# Shaping a minibinder for a bacterial N-acetyltransferase

The target is a bacterial N-acetyltransferase, or possibly one domain of it, and the binder is a helical miniprotein of 73 residues.

Target sequence: MITVDAFVVSDDPAWLDLRGTYDYLQANMYWAAKLSYEDFVRSLAFSAVCLGVYQTDDANRRKQVGFARVVSDRATFAYLTDVFIHEDYRGLGLSKKLMEAVMSHPDLQSLRRFLLVTADAQGLYSRYGFRELGEEGSHWLQIFRG

Starting design: SRPVTKEELEEVAGKLQELVEKLEARGEKRPARFVNGYKAQYLREFALGNDEERKKIYRDAKEFERIMKKIVN

Here is the predicted structure of the unmutated complex.
């Protein structure tokens, strides 16, 4: 039996299902289609915060159903990426739980800039203060390699 | 295929512990916590697993060690 209290968000890296998270990203995120498993593991090991969303049951088992990753110096800048909730678990408020954990994370409270890129989730992120860059967007430059 | 022994997994765990110590010596606490967490998880799951689960855990641990050794070294 699963209730609303059966879902938790954790930043403990050892809780992450490495292969399952990788498989989901590779299959569902265009930027991860050519990502090697080695580079995926490297990205988790060196990211400042990795959050999993977990369904727990009466047997103390955990099933990862969502993920977010934050690249940051924990002082001035952060980049939120690889955000997902598995489709079978959408509509349960889990994106909100996940974003609340991101925005309240103690290591991310002193940032001048918190950046993300989204194709179609602007409505979700705007609730947490993310806005388009506006005119200052032209001051951002990138080297893009595919 | 033969069962994986406890000593075989402990050898991998020992190599992971060496990587934890290198990372800690460099002040890289987050990656050290990452490696140490998986070391502990593999040991725990191995202790609780049957022969087939132990084979999978060992393969996963060996792959993780190889990757992290490349990253750390």
């Amino acid at each position: 039996m699963i209730t609303v209290d059966a879902f938790v968000v954790s930043d403990d890296p050892a809780w992450l299902d490495l292969r399952g998270t990788y498989d989901y990203l590779q299959a569902n995120m265009y930027w991860a289609a050519k990502l090697s498993y080695e580079d995926f593991v490297r990205s988790l090991a060196f990211s400042a915060v990795c959050l999993g969303v977990y369904q727990t049951d009466d047997a103390n088992r955990r099933k990862q159903v969502g993920f977010a990753r934050v690249v940051s110096d924990r002082a001035t800048f952060a980049y939120l990426t690889d955000v997902f909730i598995h489709e079978d678990y959408r509509g349960l408020g889990l994106s909100k739980k996940l974003m609340e954990a991101v925005m309240s994370h103690p290591d991310l409270q002193s940032l001048r800039r918190f950046l993300l890129v989204t194709a179609d989730a602007q409505g979700l992120y705007s609730r947490y203060g993310f806005r388009e860059l506006g005119e200052e967007g032209s001051h951002w430059l990138q080297i893009f390699r595919g | 295929s033969r069962p994986v022994t406890k000593e075989e997994l402990e050898e991998v765990a020992g190599k992971l512990q060496e990587l934890v110590e290198k990372l800690e010596a460099r002040g890289e606490k987050r990656p050290a916590r990452f490696v140490n967490g998986y070391k502990a998880q593999y040991l725990r799951e191995f202790a609780l697993g049957n022969d087939e689960e132990r084979k999978k855990i060992y393969r996963d641990a060996k792959e993780f060690e190889r990757i992290m050794k490349k990253i750390v070294n």

The site is largely helical and centres on two stretches of the target, Pro13 to Arg19 and Tyr37 to Phe46. At the start, the binder's second helix lays Pro31, Phe34 and Tyr38 against hydrophobic residues there, while its third helix adds more packing and salt bridges to target Arg19 and Glu38.

All structures and binding effects here are a prediction model's presumably sensible guesses, not measurements.

## The second helix and the charged rim

Q: What does Q41Y, in the binder's second helix, do?

A: Predicted affinity rises, and this mutant becomes the working design. Gln41 only grazes target Ala14, whereas tyrosine lies along Ala14, Trp15, Leu16 and Asp17. The broad ring probably covers this stretch better than a slim, polar amide can.

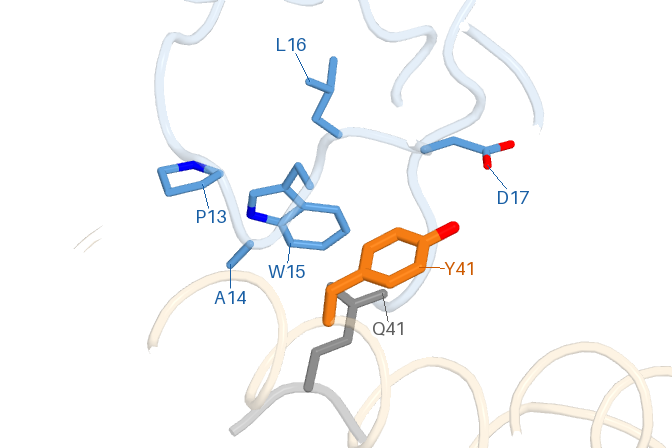
Q41Y beside target Pro13 to Asp17, with the old side chain gray, the new one orange and target residues blue. Dashes in these pictures mark polar contacts in a single prediction; the text follows the consensus of the predictions, so the two can differ.

Q: How does R30K, early in the same helix, fare?

A: Computed binding goes down, so Arg30 stays. Both side chains hydrogen-bond to the backbone of target Ala48, form a salt bridge with Asp107 and rest against the like-charged Arg74. These shared contacts do not explain the drop, though farther away binder Leu48 loses touch with target Asn60.

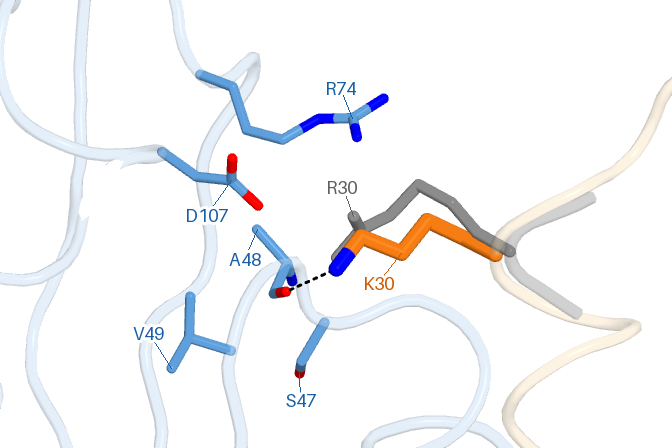
R30K with target Ala48, Arg74 and Asp107.

Q: What comes of A40V, midway along that helix?

A: The mutant is expected to be a weaker binder and is set aside. Ala40 brushes target Ala14, but valine finds no lasting contact, and binder Tyr41 also loses Ala14. A branched side chain less suited to helices may shift the local fit.

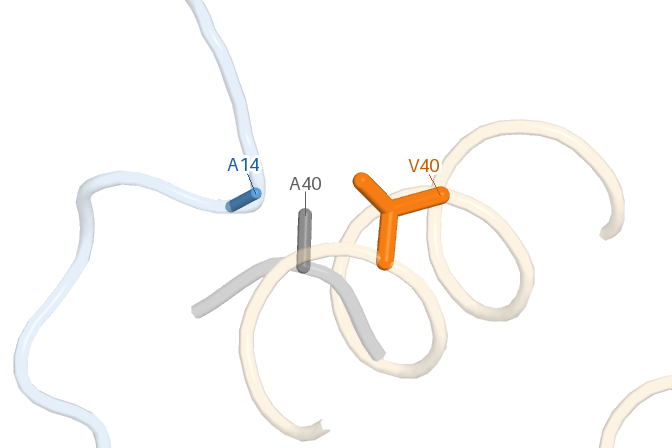
A40V with target Ala14.

Q: What happens with E63K, in the third helix?

A: Predicted affinity falls sharply, and Glu63 is kept. Packing on target Tyr37 survives, but the salt bridge with target Arg19 gives way to positive charges side by side. Trading attraction for repulsion is the likely cause.

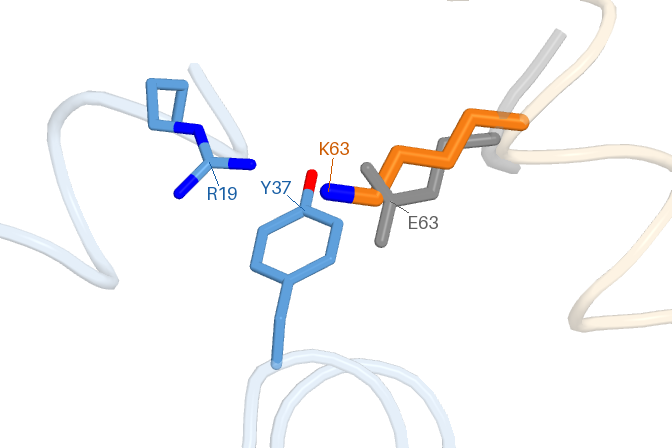
E63K with target Arg19 and Tyr37.

Q: How does the second helix respond to G37L?

A: The modelled interface deteriorates greatly, so glycine remains. Gly37 lightly touches target Pro13 and Ala14. Leucine packs against Pro13, but binder Arg33 loses both its own contact there and its salt bridge to target Asp11. The added bulk seems to intrude where the helix passes close to the target.

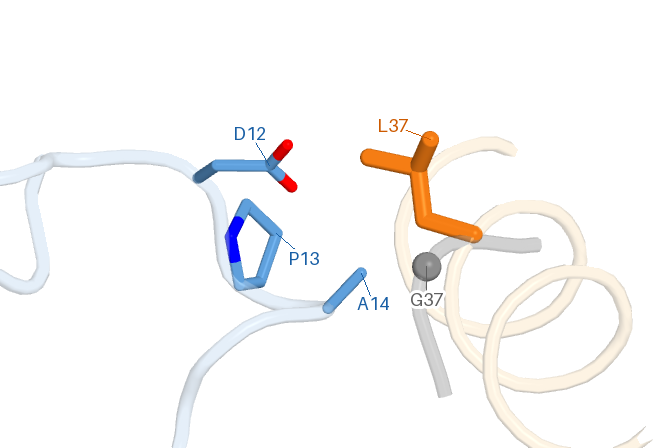
G37L with target Asp12, Pro13 and Ala14.

## Along the target helix from Tyr37 to Phe46

Q: What is the effect of I67K, in the third helix?

A: Computed binding goes up, and the substitution joins Q41Y in the working design. Ile67 touches target Tyr37, Glu38 and Val41, while lysine keeps only Glu38. A positive charge may suit that acidic neighbour, although no salt bridge appears. New hydrogen bonds from binder Arg33 and Arg44 to the target backbone at Asp11 and Asn60 could also contribute.

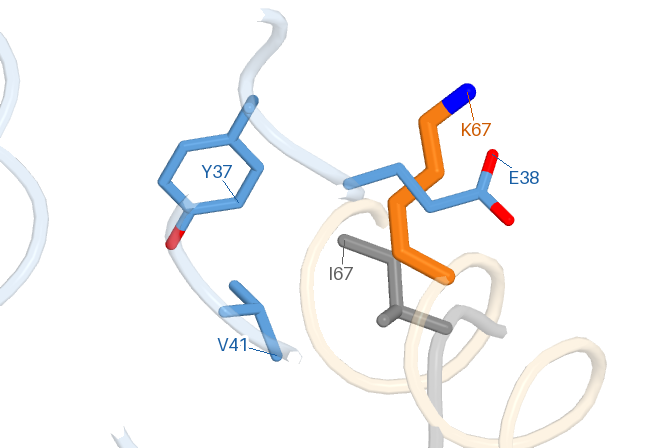
I67K with target Tyr37, Glu38 and Val41.

Q: What does P31K do near the start of the second helix?

A: This mutant is expected to be a far weaker binder and is dropped. Pro31 rests against target Phe46, and with lysine the binder cannot be placed reliably. A compact, nonpolar ring plausibly fits the phenyl group better than a long, charged chain.

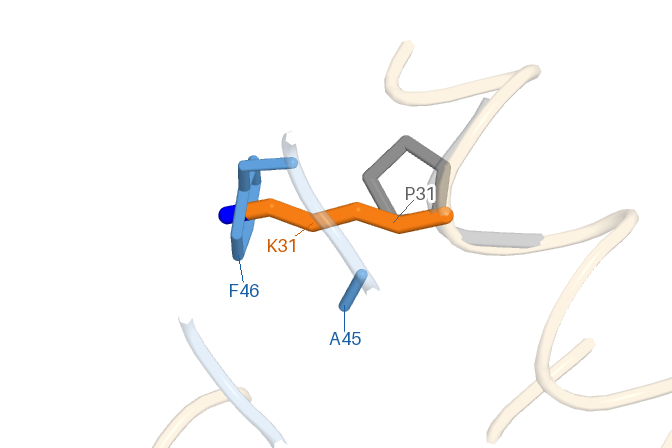
P31K laid onto the earlier design's pose, with target Ala45 and Phe46.

Q: And E28R, in the loop before that helix?

A: Predicted affinity falls steeply, so Glu28 stays. The glutamate hardly reaches target Phe46, yet the arginine mutant has no trustworthy bound arrangement. So faint a contact does not explain this; extra positive charge near binder Lys29 and Arg30 is one possibility.

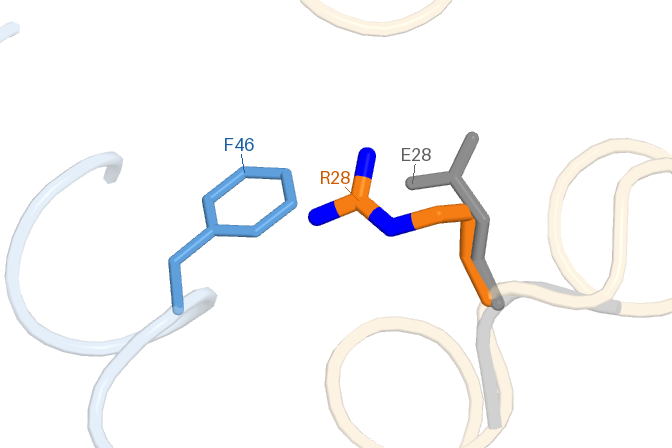
E28R overlaid on the earlier design's pose, with target Phe46.

Q: What follows from K67N, in the third helix?

A: Computed binding is about level, and the working design keeps Lys67. Asparagine leans on target Glu38 as lysine does. Since a neutral residue serves about as well, the earlier gain may owe more to replacing isoleucine with something polar than to charge.

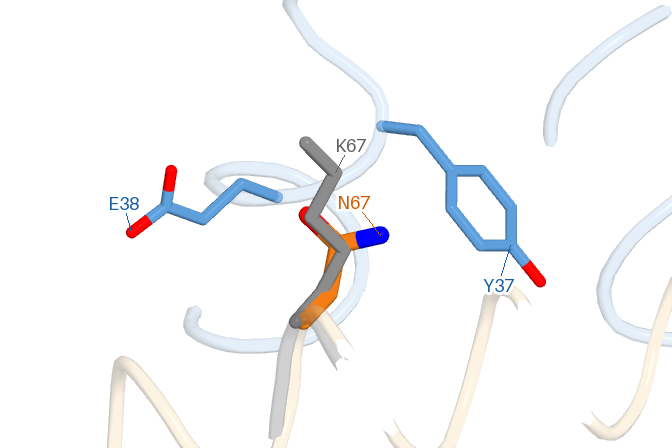
K67N with target Tyr37 and Glu38.

Q: How does P31S, placing a small side chain early in the second helix, compare?

A: The modelled interface deteriorates severely, and proline is retained. In place of Pro31 seated on target Phe46, there is only an uncertain complex. With serine faring poorly as well as lysine, size or charge alone is an unlikely cause; proline's packing or its backbone rigidity probably matters.

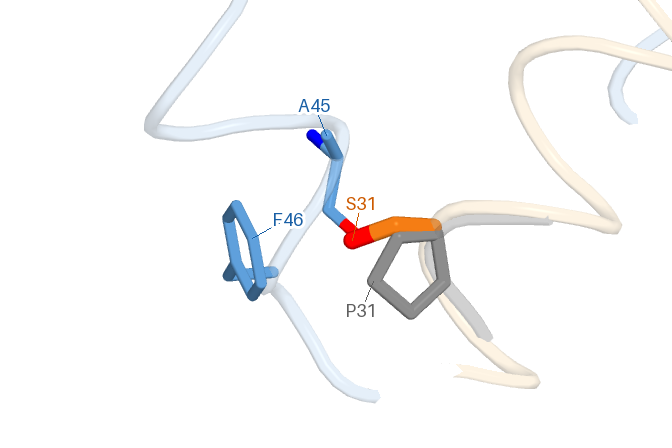
P31S laid onto the earlier design's pose, with target Ala45 and Phe46.

## Facing target Pro13 to Arg19

Q: What does Y38A do in the middle of the second helix?

A: The mutant is expected to be a stronger binder, and Y38A is carried forward with Q41Y and I67K. By this stage Tyr38 packs only against target Leu18, and alanine just skims Leu18 and Pro13. Meanwhile binder Tyr41 and Arg44 gain contact with target Trp15, and Arg44 moves its hydrogen bond from the backbone of target Asn60 to that of Ala14. Removing the ring may let these neighbours settle, although binder Arg30 gives up its bond to target Ala48.

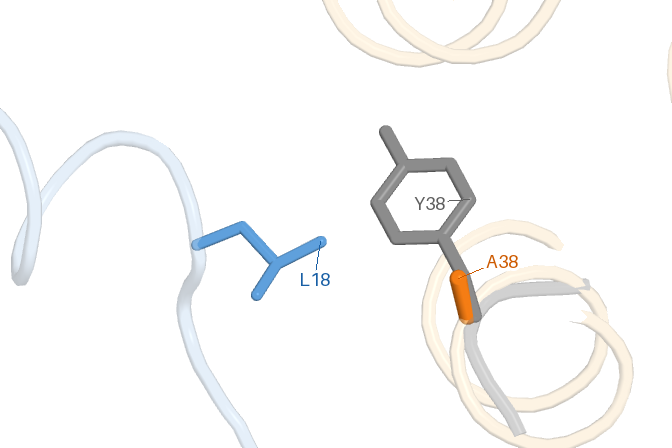
Y38A with target Leu18.

Q: What about A38S at the same position?

A: Predicted affinity is essentially unchanged, so Ala38 stays. Serine makes the same glancing contact with target Pro13 and Leu18, and no other contacts change. Smallness appears to count for more here than polarity.

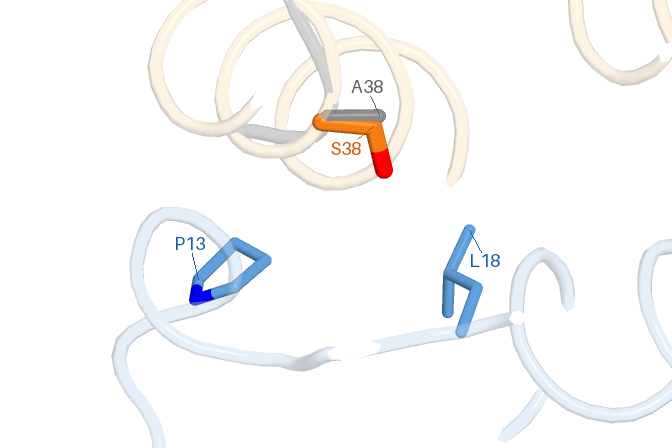
A38S with target Pro13 and Leu18.

Q: How does Y41L, a turn farther along, fare?

A: Computed binding goes down a long way, and Tyr41 is kept. Tyrosine spans target Ala14 to Asp17, while the leucine mutant finds no convincing position on the target. Hydrophobic character alone seems insufficient, perhaps because leucine lacks a wide, flat face.

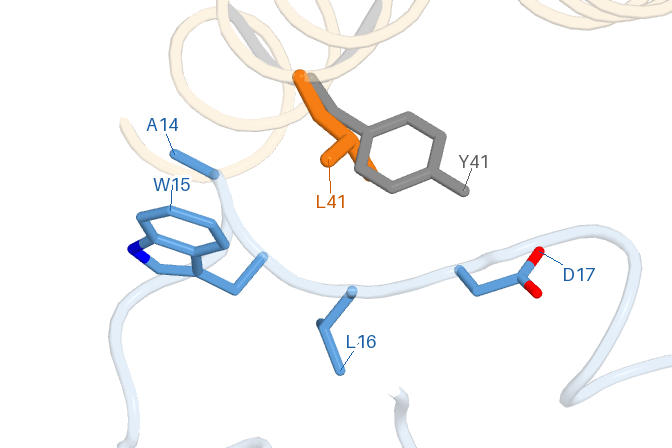
Y41L overlaid on the earlier design's pose, with target Ala14 to Asp17.

Q: What does G37L do now that its neighbour is Ala38?

A: Predicted affinity again falls heavily, leaving Gly37 in place. Glycine sits just within reach of target Pro13 and Ala14, and this time leucine leaves the whole docking in doubt. Shrinking the adjacent side chain apparently opens no usable room for it.

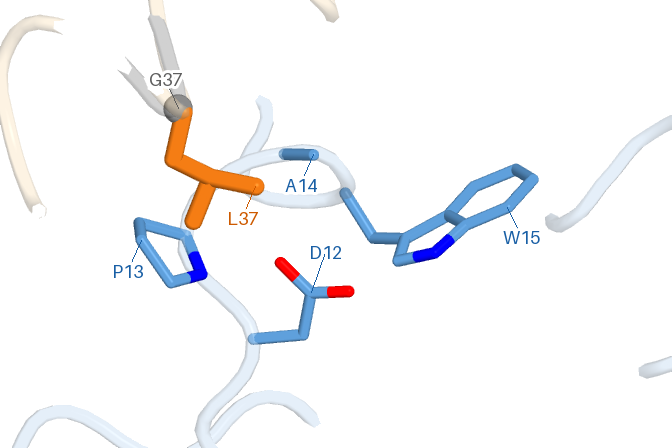
G37L laid onto the earlier design's pose, with target Asp12 to Trp15.

Q: What results from D60A, in the third helix?

A: A much weaker binder is expected, so the substitution is not kept. Asp60 packs against target Arg19 and forms a salt bridge with it; with alanine, no dependable complex emerges. Together with E63K, this suggests that Arg19 favors acidic partners at both binder positions.

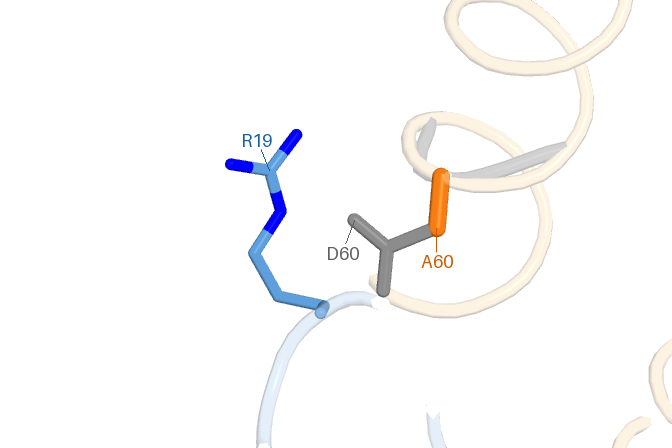
D60A overlaid on the earlier design's pose, with target Arg19.

## The length of the second helix

Q: How does P31K behave in a design that carries Y38A?

A: Computed binding once more goes down drastically, and Pro31 stays. Lysine replaces the ring that meets target Phe46, and the binder's placement again becomes uncertain. The preference for proline holds with either tyrosine or alanine at position 38.

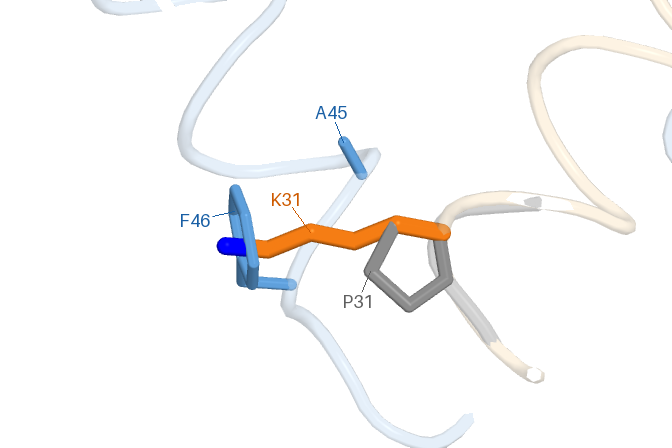
P31K laid onto the earlier design's pose, beside target Ala45 and Phe46.

Q: What happens one turn along, with F34L?

A: The modelled interface deteriorates badly, so Phe34 remains. Its ring sits on a hydrophobic patch formed by target Leu18, Leu44 and Ala45, and the leucine mutant yields no reliable contacts to compare. The smaller side chain may be unable to bridge these two stretches of the target.

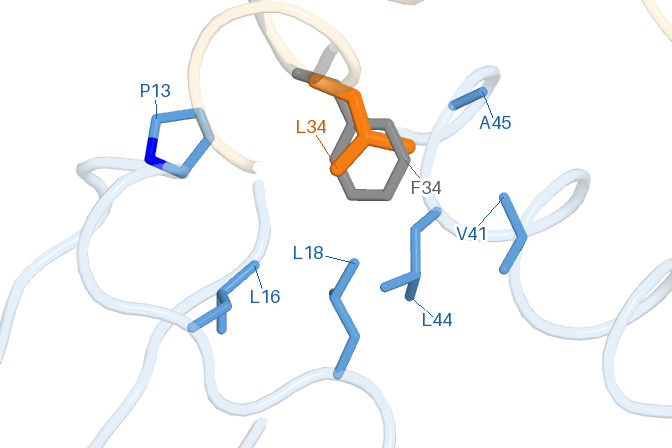
F34L with target Pro13, Leu16, Leu18, Val41, Leu44 and Ala45.

Q: What is the effect of L48F, at the far end of the helix?

A: Predicted affinity falls by a wide margin, and Leu48 is retained. Leucine packs against target Arg61, with a backbone hydrogen bond as well, whereas the mutant's bound position is unclear. Phenylalanine offers the same backbone, so its larger, stiffer side chain is the probable difficulty.

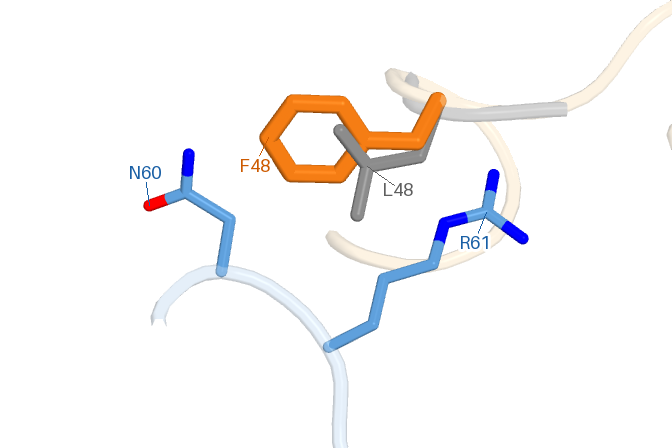
L48F overlaid on the earlier design's pose, with target Asn60 and Arg61.

Q: What does Y41F, which removes a hydroxyl from the middle of the helix, do?

A: Computed binding holds roughly steady, and the working design keeps Tyr41. Phenylalanine covers the same target residues, Ala14 to Asp17, while binder Arg44 shifts from target Ala14 and Trp15 toward Asn60. Read alongside glutamine and leucine, this points to the aromatic ring as the useful feature.

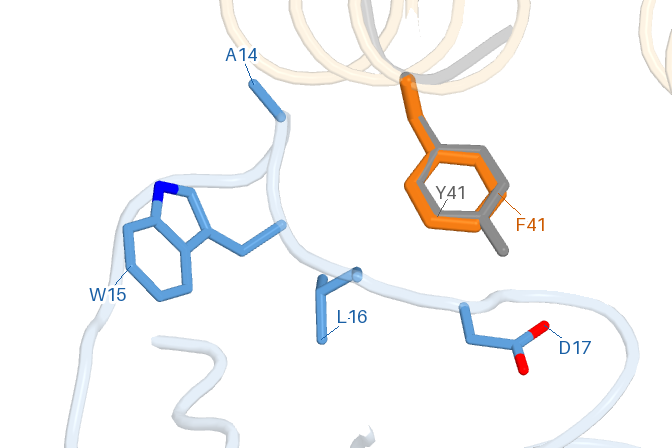
Y41F with target Ala14, Trp15, Leu16 and Asp17.

## The whole interface

The best design overall carries Y38A, Q41Y and I67K. It is expected to be a far stronger binder than the starting design, and its interface is predicted with confidence.

Final sequence: SRPVTKEELEEVAGKLQELVEKLEARGEKRPARFVNGAKAYYLREFALGNDEERKKIYRDAKEFERKMKKIVN

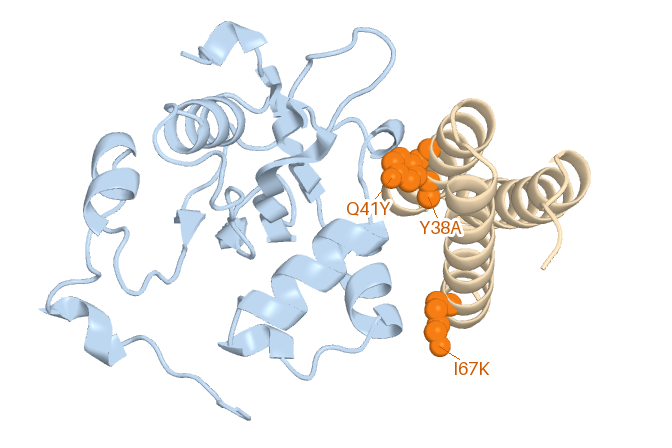
The whole final complex, with the target pale blue, the binder pale orange and side chains that differ from the start as orange spheres.

On the binder's second helix, the predictions favor Pro31 against target Phe46, Phe34 on the patch of Leu18, Leu44 and Ala45, and tyrosine or phenylalanine at position 41 along target Ala14 to Asp17. Between these anchors they favor small residues: glycine at 37 and alanine or serine at 38. They also prefer arginine to lysine at 30, alanine to valine at 40, and leucine to phenylalanine at 48.

On the third helix, they favor acidic Asp60 and Glu63 facing target Arg19, and a polar residue, lysine or asparagine, at 67 beside target Glu38. Across the binder, they argue most strongly against replacing Pro31, swapping the aromatic anchors for leucine, adding bulk at 37 or 48, removing an acid that faces Arg19, or putting arginine in place of Glu28.